Q: A phenylalanine on one of the target's strands lies under several of the binder's leucines. What are these two proteins?

A: The target is a sialidase domain-containing protein from Actinomycetota, possibly just one domain of it, and its partner is a 66-residue minibinder. Every structure and change in binding here is computed, not measured.

Q: So this is the target: MAVRDPDTGAPVRTGAGLPAVAVDSSTGGNGTLYVAWADSRFSGGVRDDIALSKSTDGGLTWSTPTKVNQTTGSAPAFTPAVSVSGDGTVAVTYYDFRNNTSDPNTLPTDSWIVYSADHGATWGGEQRITPVSFDMDTAPVAPAARGHFLGEYEGLTHSGNTFLPFFAQTNSGNTANPTDIFFTTATP

And this is the starting binder: SYYFLEQIKSRLSSNDIVEILILMVNNLVGALVIDKDGTVKVAKVKVKETETPEEVAKKIKEKLGL

Computed backbone of the complex, before any changes:
Amino acid sequence: MAVRDPDTGAPVRTGAGLPAVAVDSSTGGNGTLYVAWADSRFSGGVRDDIALSKSTDGGLTWSTPTKVNQTTGSAPAFTPAVSVSGDGTVAVTYYDFRNNTSDPNTLPTDSWIVYSADHGATWGGEQRITPVSFDMDTAPVAPAARGHFLGEYEGLTHSGNTFLPFFAQTNSGNTANPTDIFFTTATP
Amino acid sequence: SYYFLEQIKSRLSSNDIVEILILMVNNLVGALVIDKDGTVKVAKVKVKETETPEEVAKKIKEKLGL
Repeated sequence: MAVRDPDTGAPVRTGAGLPAVAVDSSTGGNGTLYVAWADSRFSGGVRDDIALSKSTDGGLTWSTPTKVNQTTGSAPAFTPAVSVSGDGTVAVTYYDFRNNTSDPNTLPTDSWIVYSADHGATWGGEQRITPVSFDMDTAPVAPAARGHFLGEYEGLTHSGNTFLPFFAQTNSGNTANPTDIFFTTATP
Repeated sequence: SYYFLEQIKSRLSSNDIVEILILMVNNLVGALVIDKDGTVKVAKVKVKETETPEEVAKKIKEKLGL
């Protein structure tokens, strides 16, 4: 589904149709595959949420997709990444507009991480990884992107049991470098 | 542009590296690299439209000490 500024309708390019994939290589994970993508099925086609499915048989069969983002209200979520840490904890990151206001001149945007300690059965412990909302409306509009665009290959990996979000956001107030790449660490 | 980033990632690959993440925003390319010892290294480089994936990968390697 196309993601738009809820106030203005301006398009946002999110890489919809590019699923995020991870493998559980931990002891007890048995090579479980996880896939996450943006999908509007949980709202009846109104907005995207983050769907996740898993396969315990090498990709032959896949679980019924479930919503894993904790986004409140009617805000869309988009651009997921997924990683499985050394102890088998699954993490999913995503952007959403949950902190948007009625101000049509801004689009407050945040990145979040959520965890499963039970191989994707339940999800919780959501943390905000953008300590201050960034303004998506200040992201450059590229002709090929057909909208505001943060970049390609928004990412999440891990080292041991520490997750490593590696993501783009805007630099509000920096006209020379309106977008930048950020790195942080996260643990449940 | 997806092919550009994949070519950079390919030129960063080695037997000593277990993970590479690459991002691009405008004229900035960022790389996160994890070696076999679990050491995480991160670099950001400015890129010009005229630069090849090889030239960009070289700048990243220099920043990472690879």

How do they meet?

A: That phenylalanine is Phe166, and all the target residues we discuss are numbered 140 or higher. The binder's Leu21, Leu23, Leu32 and Val42 cover it from three strands. The binder's first helix rests on Tyr153, and its Lys44 forms a salt bridge with Asp180.

Q: The first round combines Y2R, L5A, I22W and L32E. Is predicted binding better, worse or tied?

A: Far worse, with no reliable placement of the binder. Its Tyr2 and Leu5 normally lie against Tyr153, and Leu32 against Phe166 and Phe183. A charge beside those phenylalanines is probably costly, but no mutation is isolated.

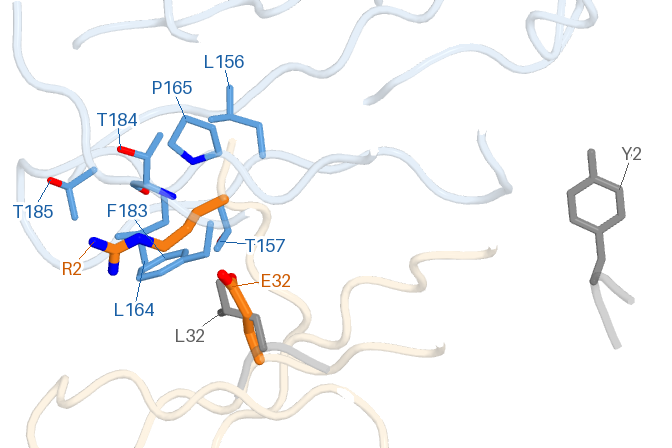
Y2R and L32E overlaid on the earlier pose near target Leu164 and Phe183, with old side chains gray, new ones orange and target residues blue. In every panel, a dashed line is a polar contact in that particular model; some don't hold up in repeat predictions, and the text doesn't count them.

Q: Would swapping the running best for its E6K, A31L, V40I, V42A variant improve binding?

A: No, that is a predicted setback. Binder Ile40 adds contact with Phe183, while Ala42 no longer reaches Phe166 and Tyr2 slips off Tyr153. Positions 6 and 31 hardly engage the target. The lost aromatic contacts may outweigh the gains.

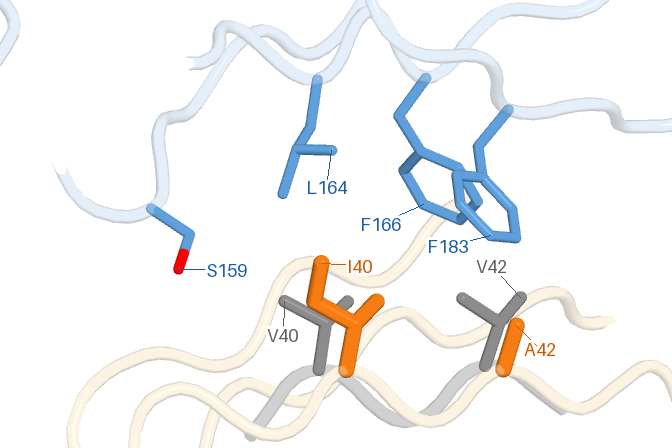
V40I and V42A beside target Leu164, Phe166 and Phe183.

Q: Is the I34N variant expected to bind worse than the running best?

A: Yes, worse. Binder Ile34 only grazes the target, whereas Asn34 hydrogen-bonds to the His158 backbone, but Glu19 loses its packing against Thr157. The new bond may not repay the cost of stripping water from an amide.

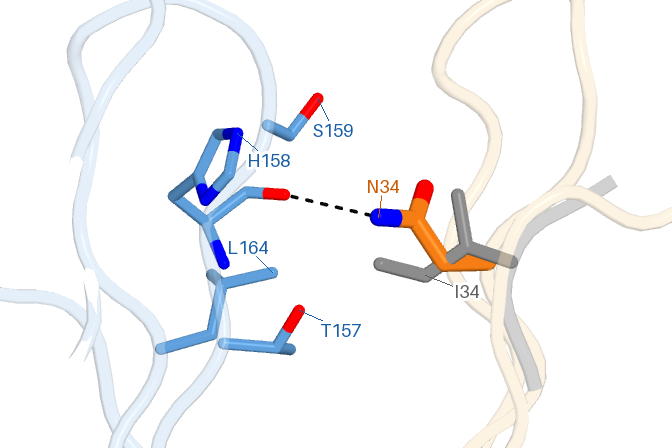
I34N near target Thr157, His158 and Leu164.

Q: True or false: V25T would favor binding.

A: True, as modelled, and it becomes the running best. Threonine keeps this binder loop against Thr179, Asp180 and Ile181 while leaving Leu150, and the backbones of binder Ser1 and Met24 gain hydrogen bonds to Glu152. A valine-shaped residue with a hydroxyl may suit this partly polar patch.

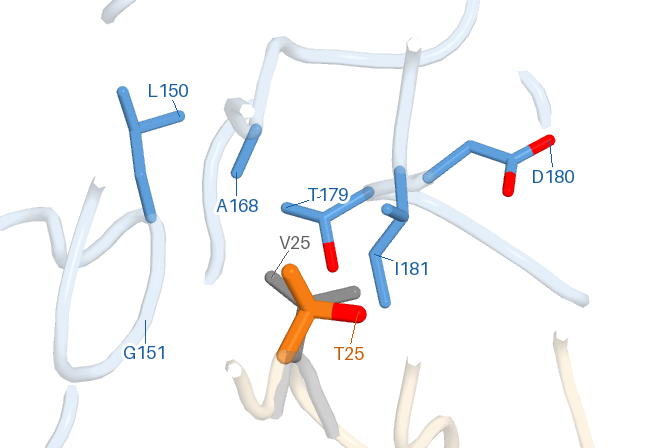
V25T among target Leu150, Thr179, Asp180 and Ile181.

Q: Where does L5V stand against the running best?

A: Level in predicted binding, so it is not kept. Either side chain reaches the target's Tyr153, suggesting that a smaller hydrophobic residue suffices on this helix.

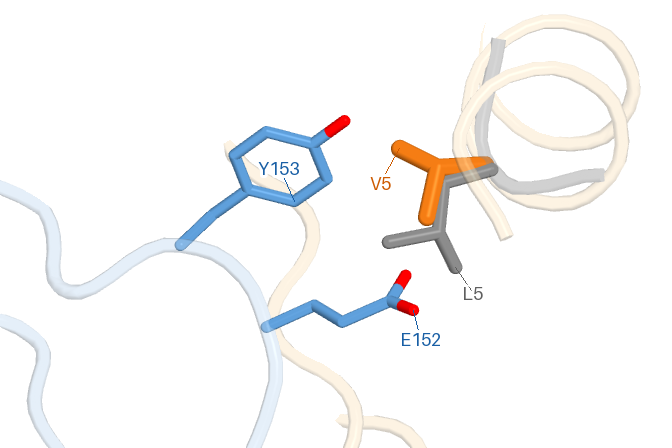
L5V beside target Glu152 and Tyr153.

Q: How would you tag E19K, I22L, L23F and K44L together: better, worse or tie?

A: Far worse in the prediction, which finds no dependable complex. The mutations remove binder Glu19, which hydrogen-bonds to Thr157, and Lys44, the partner of Asp180. They also enlarge Leu23 amid Tyr153, Phe166 and Phe167, and reshape its neighbor Ile22. Any of these could contribute.

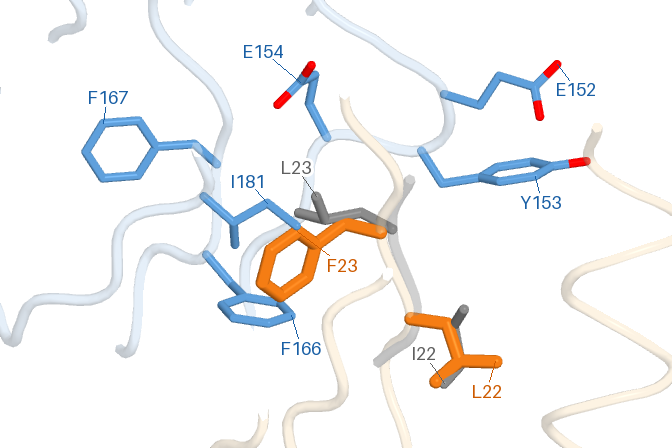
L23F and I22L overlaid on the earlier pose near target Tyr153, Phe166 and Phe167.

Q: Would adopting L32M with K44Y improve our hit?

A: No, computed binding falls. Binder Met32 keeps the leucine's partners, but Tyr44 makes no lasting contact, giving up the Asp180 salt bridge and a hydrogen bond to the Ile181 backbone. Losing lysine seems the likelier cause, though it is not tested alone.

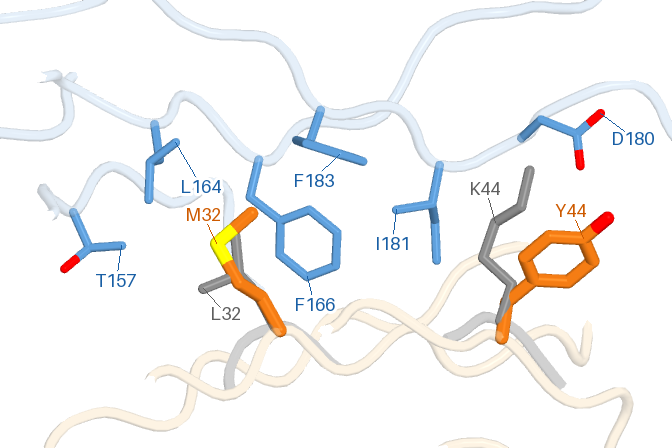
L32M and K44Y with target Phe166, Asp180, Ile181 and Phe183.

Q: Is the variant with L21N, L23Y, V29L and G38K a worse binder?

A: Yes, it is predicted to be much worse. Binder Asn21 loses Gly155 and Leu156, and Tyr23 loses Phe167 and Ile181, while positions 29 and 38 interact as before. Polar groups plausibly fit poorly in this hydrophobic center.

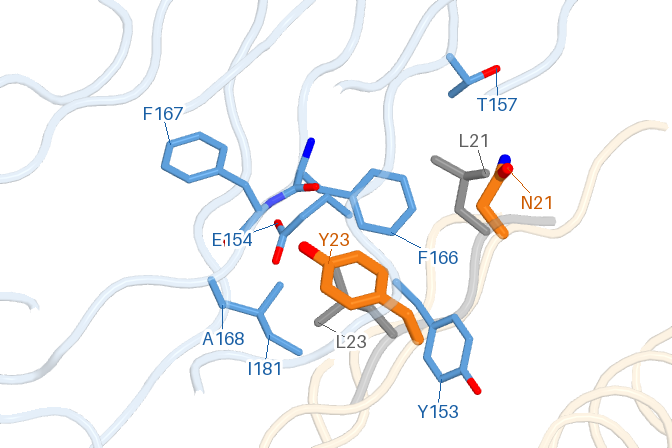
L23Y and L21N near target Tyr153, Thr157 and Phe166.

Q: True or false: I22E plus I34Q would favor binding.

A: False; the pair is expected to disfavor it strongly, and the binder's position becomes uncertain. Both isoleucines merely brush the target, so lost contacts don't explain it. Polar replacements might unsettle the binder's own strands.

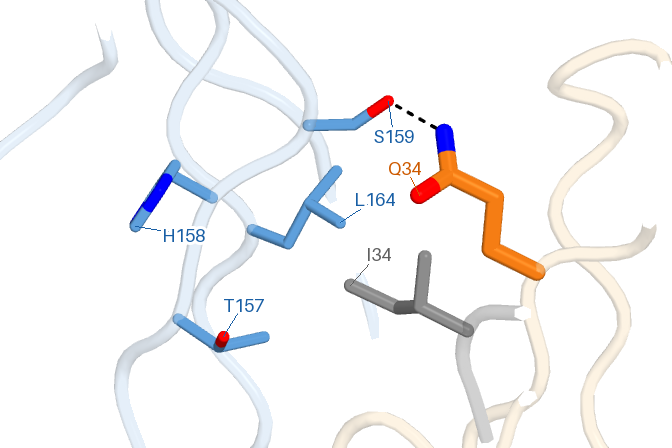
I34Q overlaid on the earlier pose near target Thr157, His158 and Ser159.

Q: Where does the round with M24N and N26D land?

A: Ahead in predicted binding, and both mutations carry forward. Binder Asn24 keeps the backbone-to-backbone hydrogen bond with Glu152, and Asp26 settles against Pro140, which the asparagine only skims. That may seat the loop better, but the credit cannot be divided.

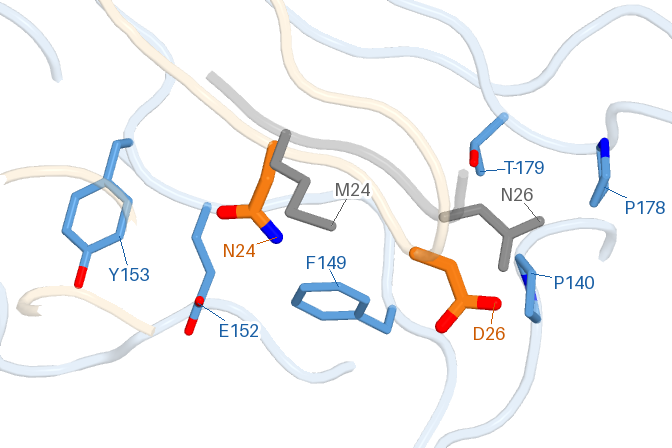
M24N and N26D near target Pro140, Glu152 and Thr179.

Q: Better, worse or tie for N24D?

A: Far worse, as computed. The backbone bond survives, but binder Asp24 puts a negative charge close to the target's Glu152, and Tyr2 loses its backbone hydrogen bond to Tyr153. Repulsion is a likely reason, since neutral methionine and asparagine are both accommodated.

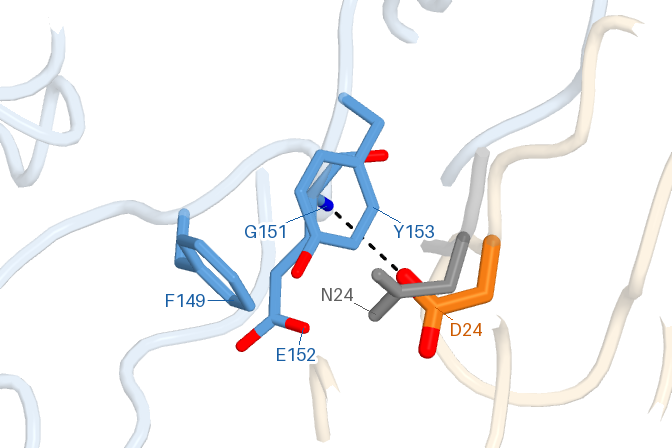
N24D beside target Glu152 and Tyr153.

Q: Would switching to D26L be an improvement?

A: No, a modelled setback. Binder Leu26 leans on Pro178 and Thr179 instead of Pro140, and the backbone hydrogen bonds linking Asn24 to Glu152 and Tyr2 to Tyr153 disappear. The loop may be pulled out of place.

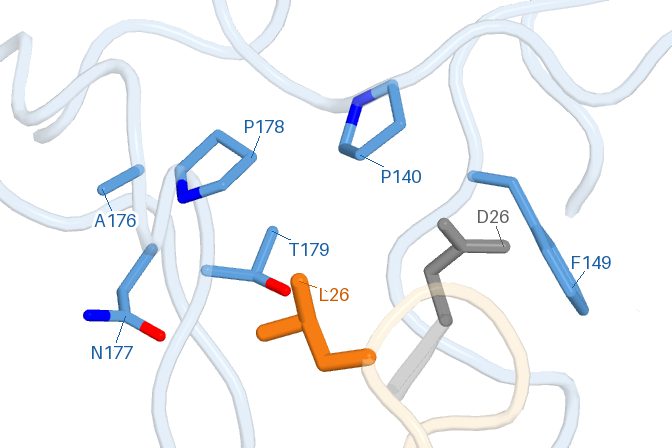
D26L among target Pro140, Pro178 and Thr179.

Q: Does Y2H with K58R bind worse than the running best?

A: No, it is predicted to be about equivalent, and the running best stays. Binder His2 still lies against Tyr153 and hydrogen-bonds to it, so either ring seems adequate. Position 58 has no persistent target contact either way.

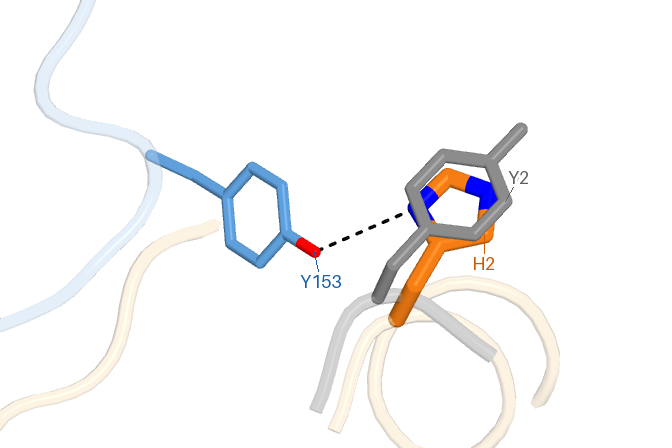
Y2H beside target Tyr153.

Q: True or false: D26W would strengthen binding.

A: False; expected binding is essentially unchanged, so Asp26 stays. Tryptophan holds on to the target's Pro140 and adds Ala142. Set beside the leucine result, this suggests that touching Pro140 matters more than charge or size.

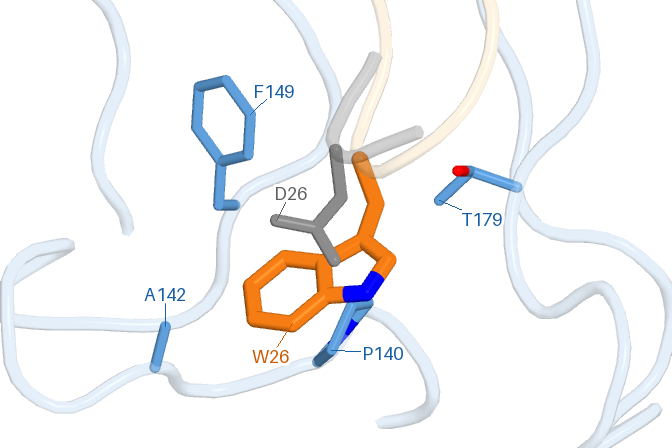
D26W near target Pro140 and Ala142.

Q: Where do S14T and T25V together stand?

A: Behind the running best in predicted binding. Binder position 14 stays out of the interface. Val25 adds contact with Ala168, yet Tyr2 loses its backbone hydrogen bond to Tyr153. This agrees with the earlier preference for threonine at 25, despite valine's extra packing.

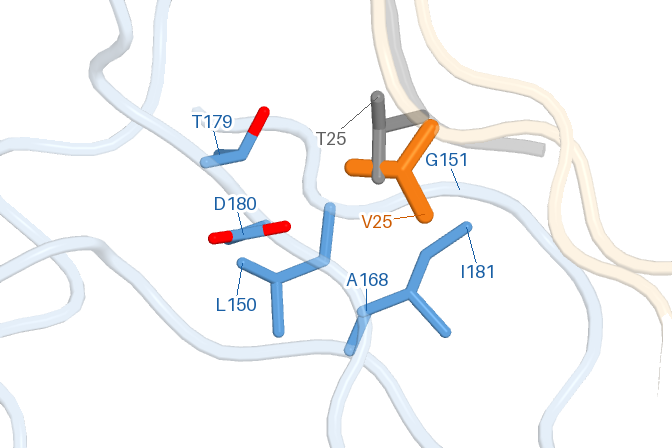
T25V near target Ala168, Thr179 and Ile181.

Q: Which tag fits Y2H, G38A, V42A and K46N: better, worse or tie?

A: Better, by prediction, and all four join the running best. Binder Asn46 hydrogen-bonds to Asn177, which the lysine scarcely reaches, and Leu28 gains packing against Asn177 and Ile181. His2 bonds to Tyr153, Ala38 only grazes Ser159, and Ala42 keeps Phe183 but releases Phe166. A closer fit around Asn177 may explain the gain, though nothing isolates it.

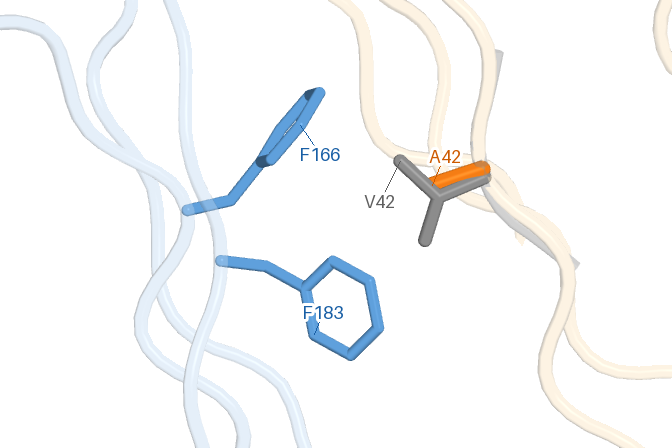
V42A beside target Phe166 and Phe183.

Q: Is the I22R variant worse at binding?

A: Yes, far worse as modelled, with no trustworthy docked arrangement. Binder Ile22 makes only glancing contact with Tyr153 and Phe166, so the interface offers little explanation. It may support the binder's fold between Leu21 and Leu23.

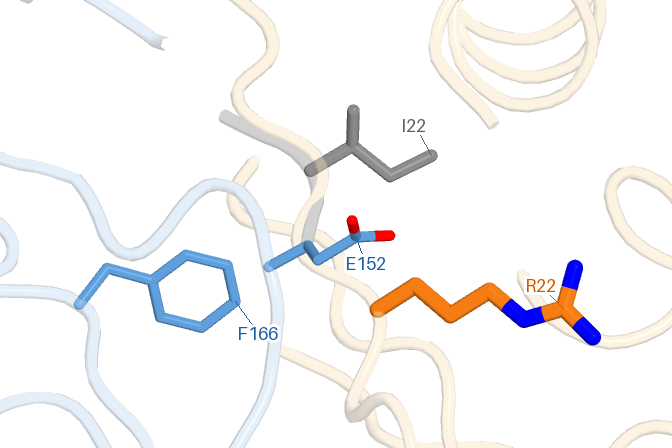
I22R overlaid on the earlier pose near target Glu152 and Phe166.

Q: Would taking E19D improve on the running best?

A: No, it is a lateral change in predicted binding and is not kept. The shorter Asp19 stops packing against the target's Thr157 but retains the hydrogen bond, which appears to be enough.

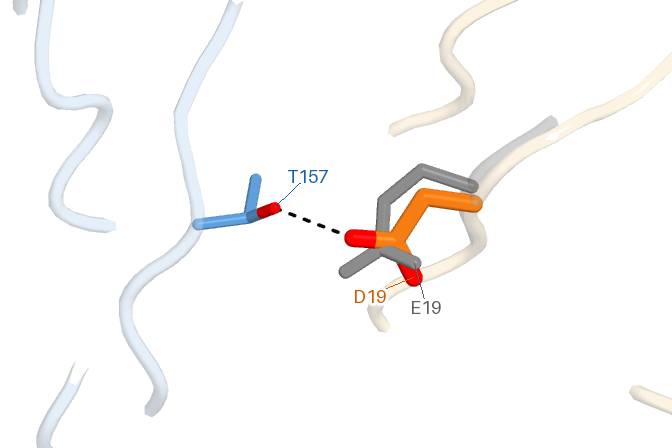
E19D beside target Thr157.

Q: Which design is best overall?

A: The one carrying Y2H, M24N, V25T, N26D, G38A, V42A and K46N. It has a confidently modelled interface and is predicted to bind far better than the start.

Its sequence is: SHYFLEQIKSRLSSNDIVEILILNTDNLVGALVIDKDATVKAAKVNVKETETPEEVAKKIKEKLGL

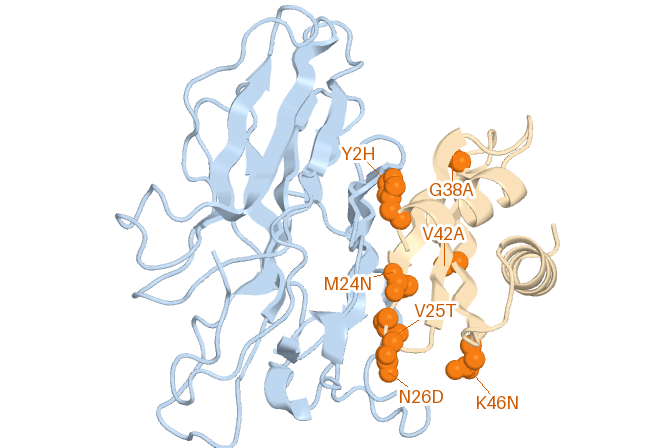
The whole final complex, with the target pale blue, the binder pale orange and side chains that differ from the start as orange spheres.

Q: What does this target want from a binder?

A: The predictions favor a hydrophobic center, with binder Leu21, Leu23 and Leu32 over the target's Phe166, and Val40 and Ala42 against Phe183. At the target's Tyr153, they accept tyrosine or histidine from binder position 2, and leucine or valine from position 5.

Around that center they favor matched polar residues on the binder: an acid at 19 bonding to Thr157, a neutral residue at 24 beside Glu152, threonine at 25, and lysine at 44 paired with Asp180. Position 26 does best touching Pro140, and Asn46 offers a bond to Asn177. The evidence for the central leucines, Lys44 and Asn46 comes from contacts and combined mutations.

They disfavor a negative charge at 24, leucine at 26, amides at 34 and, probably, polar groups in the center. They also favor keeping Ile22: although it hardly meets the target, every variant replacing it loses its dependable placement.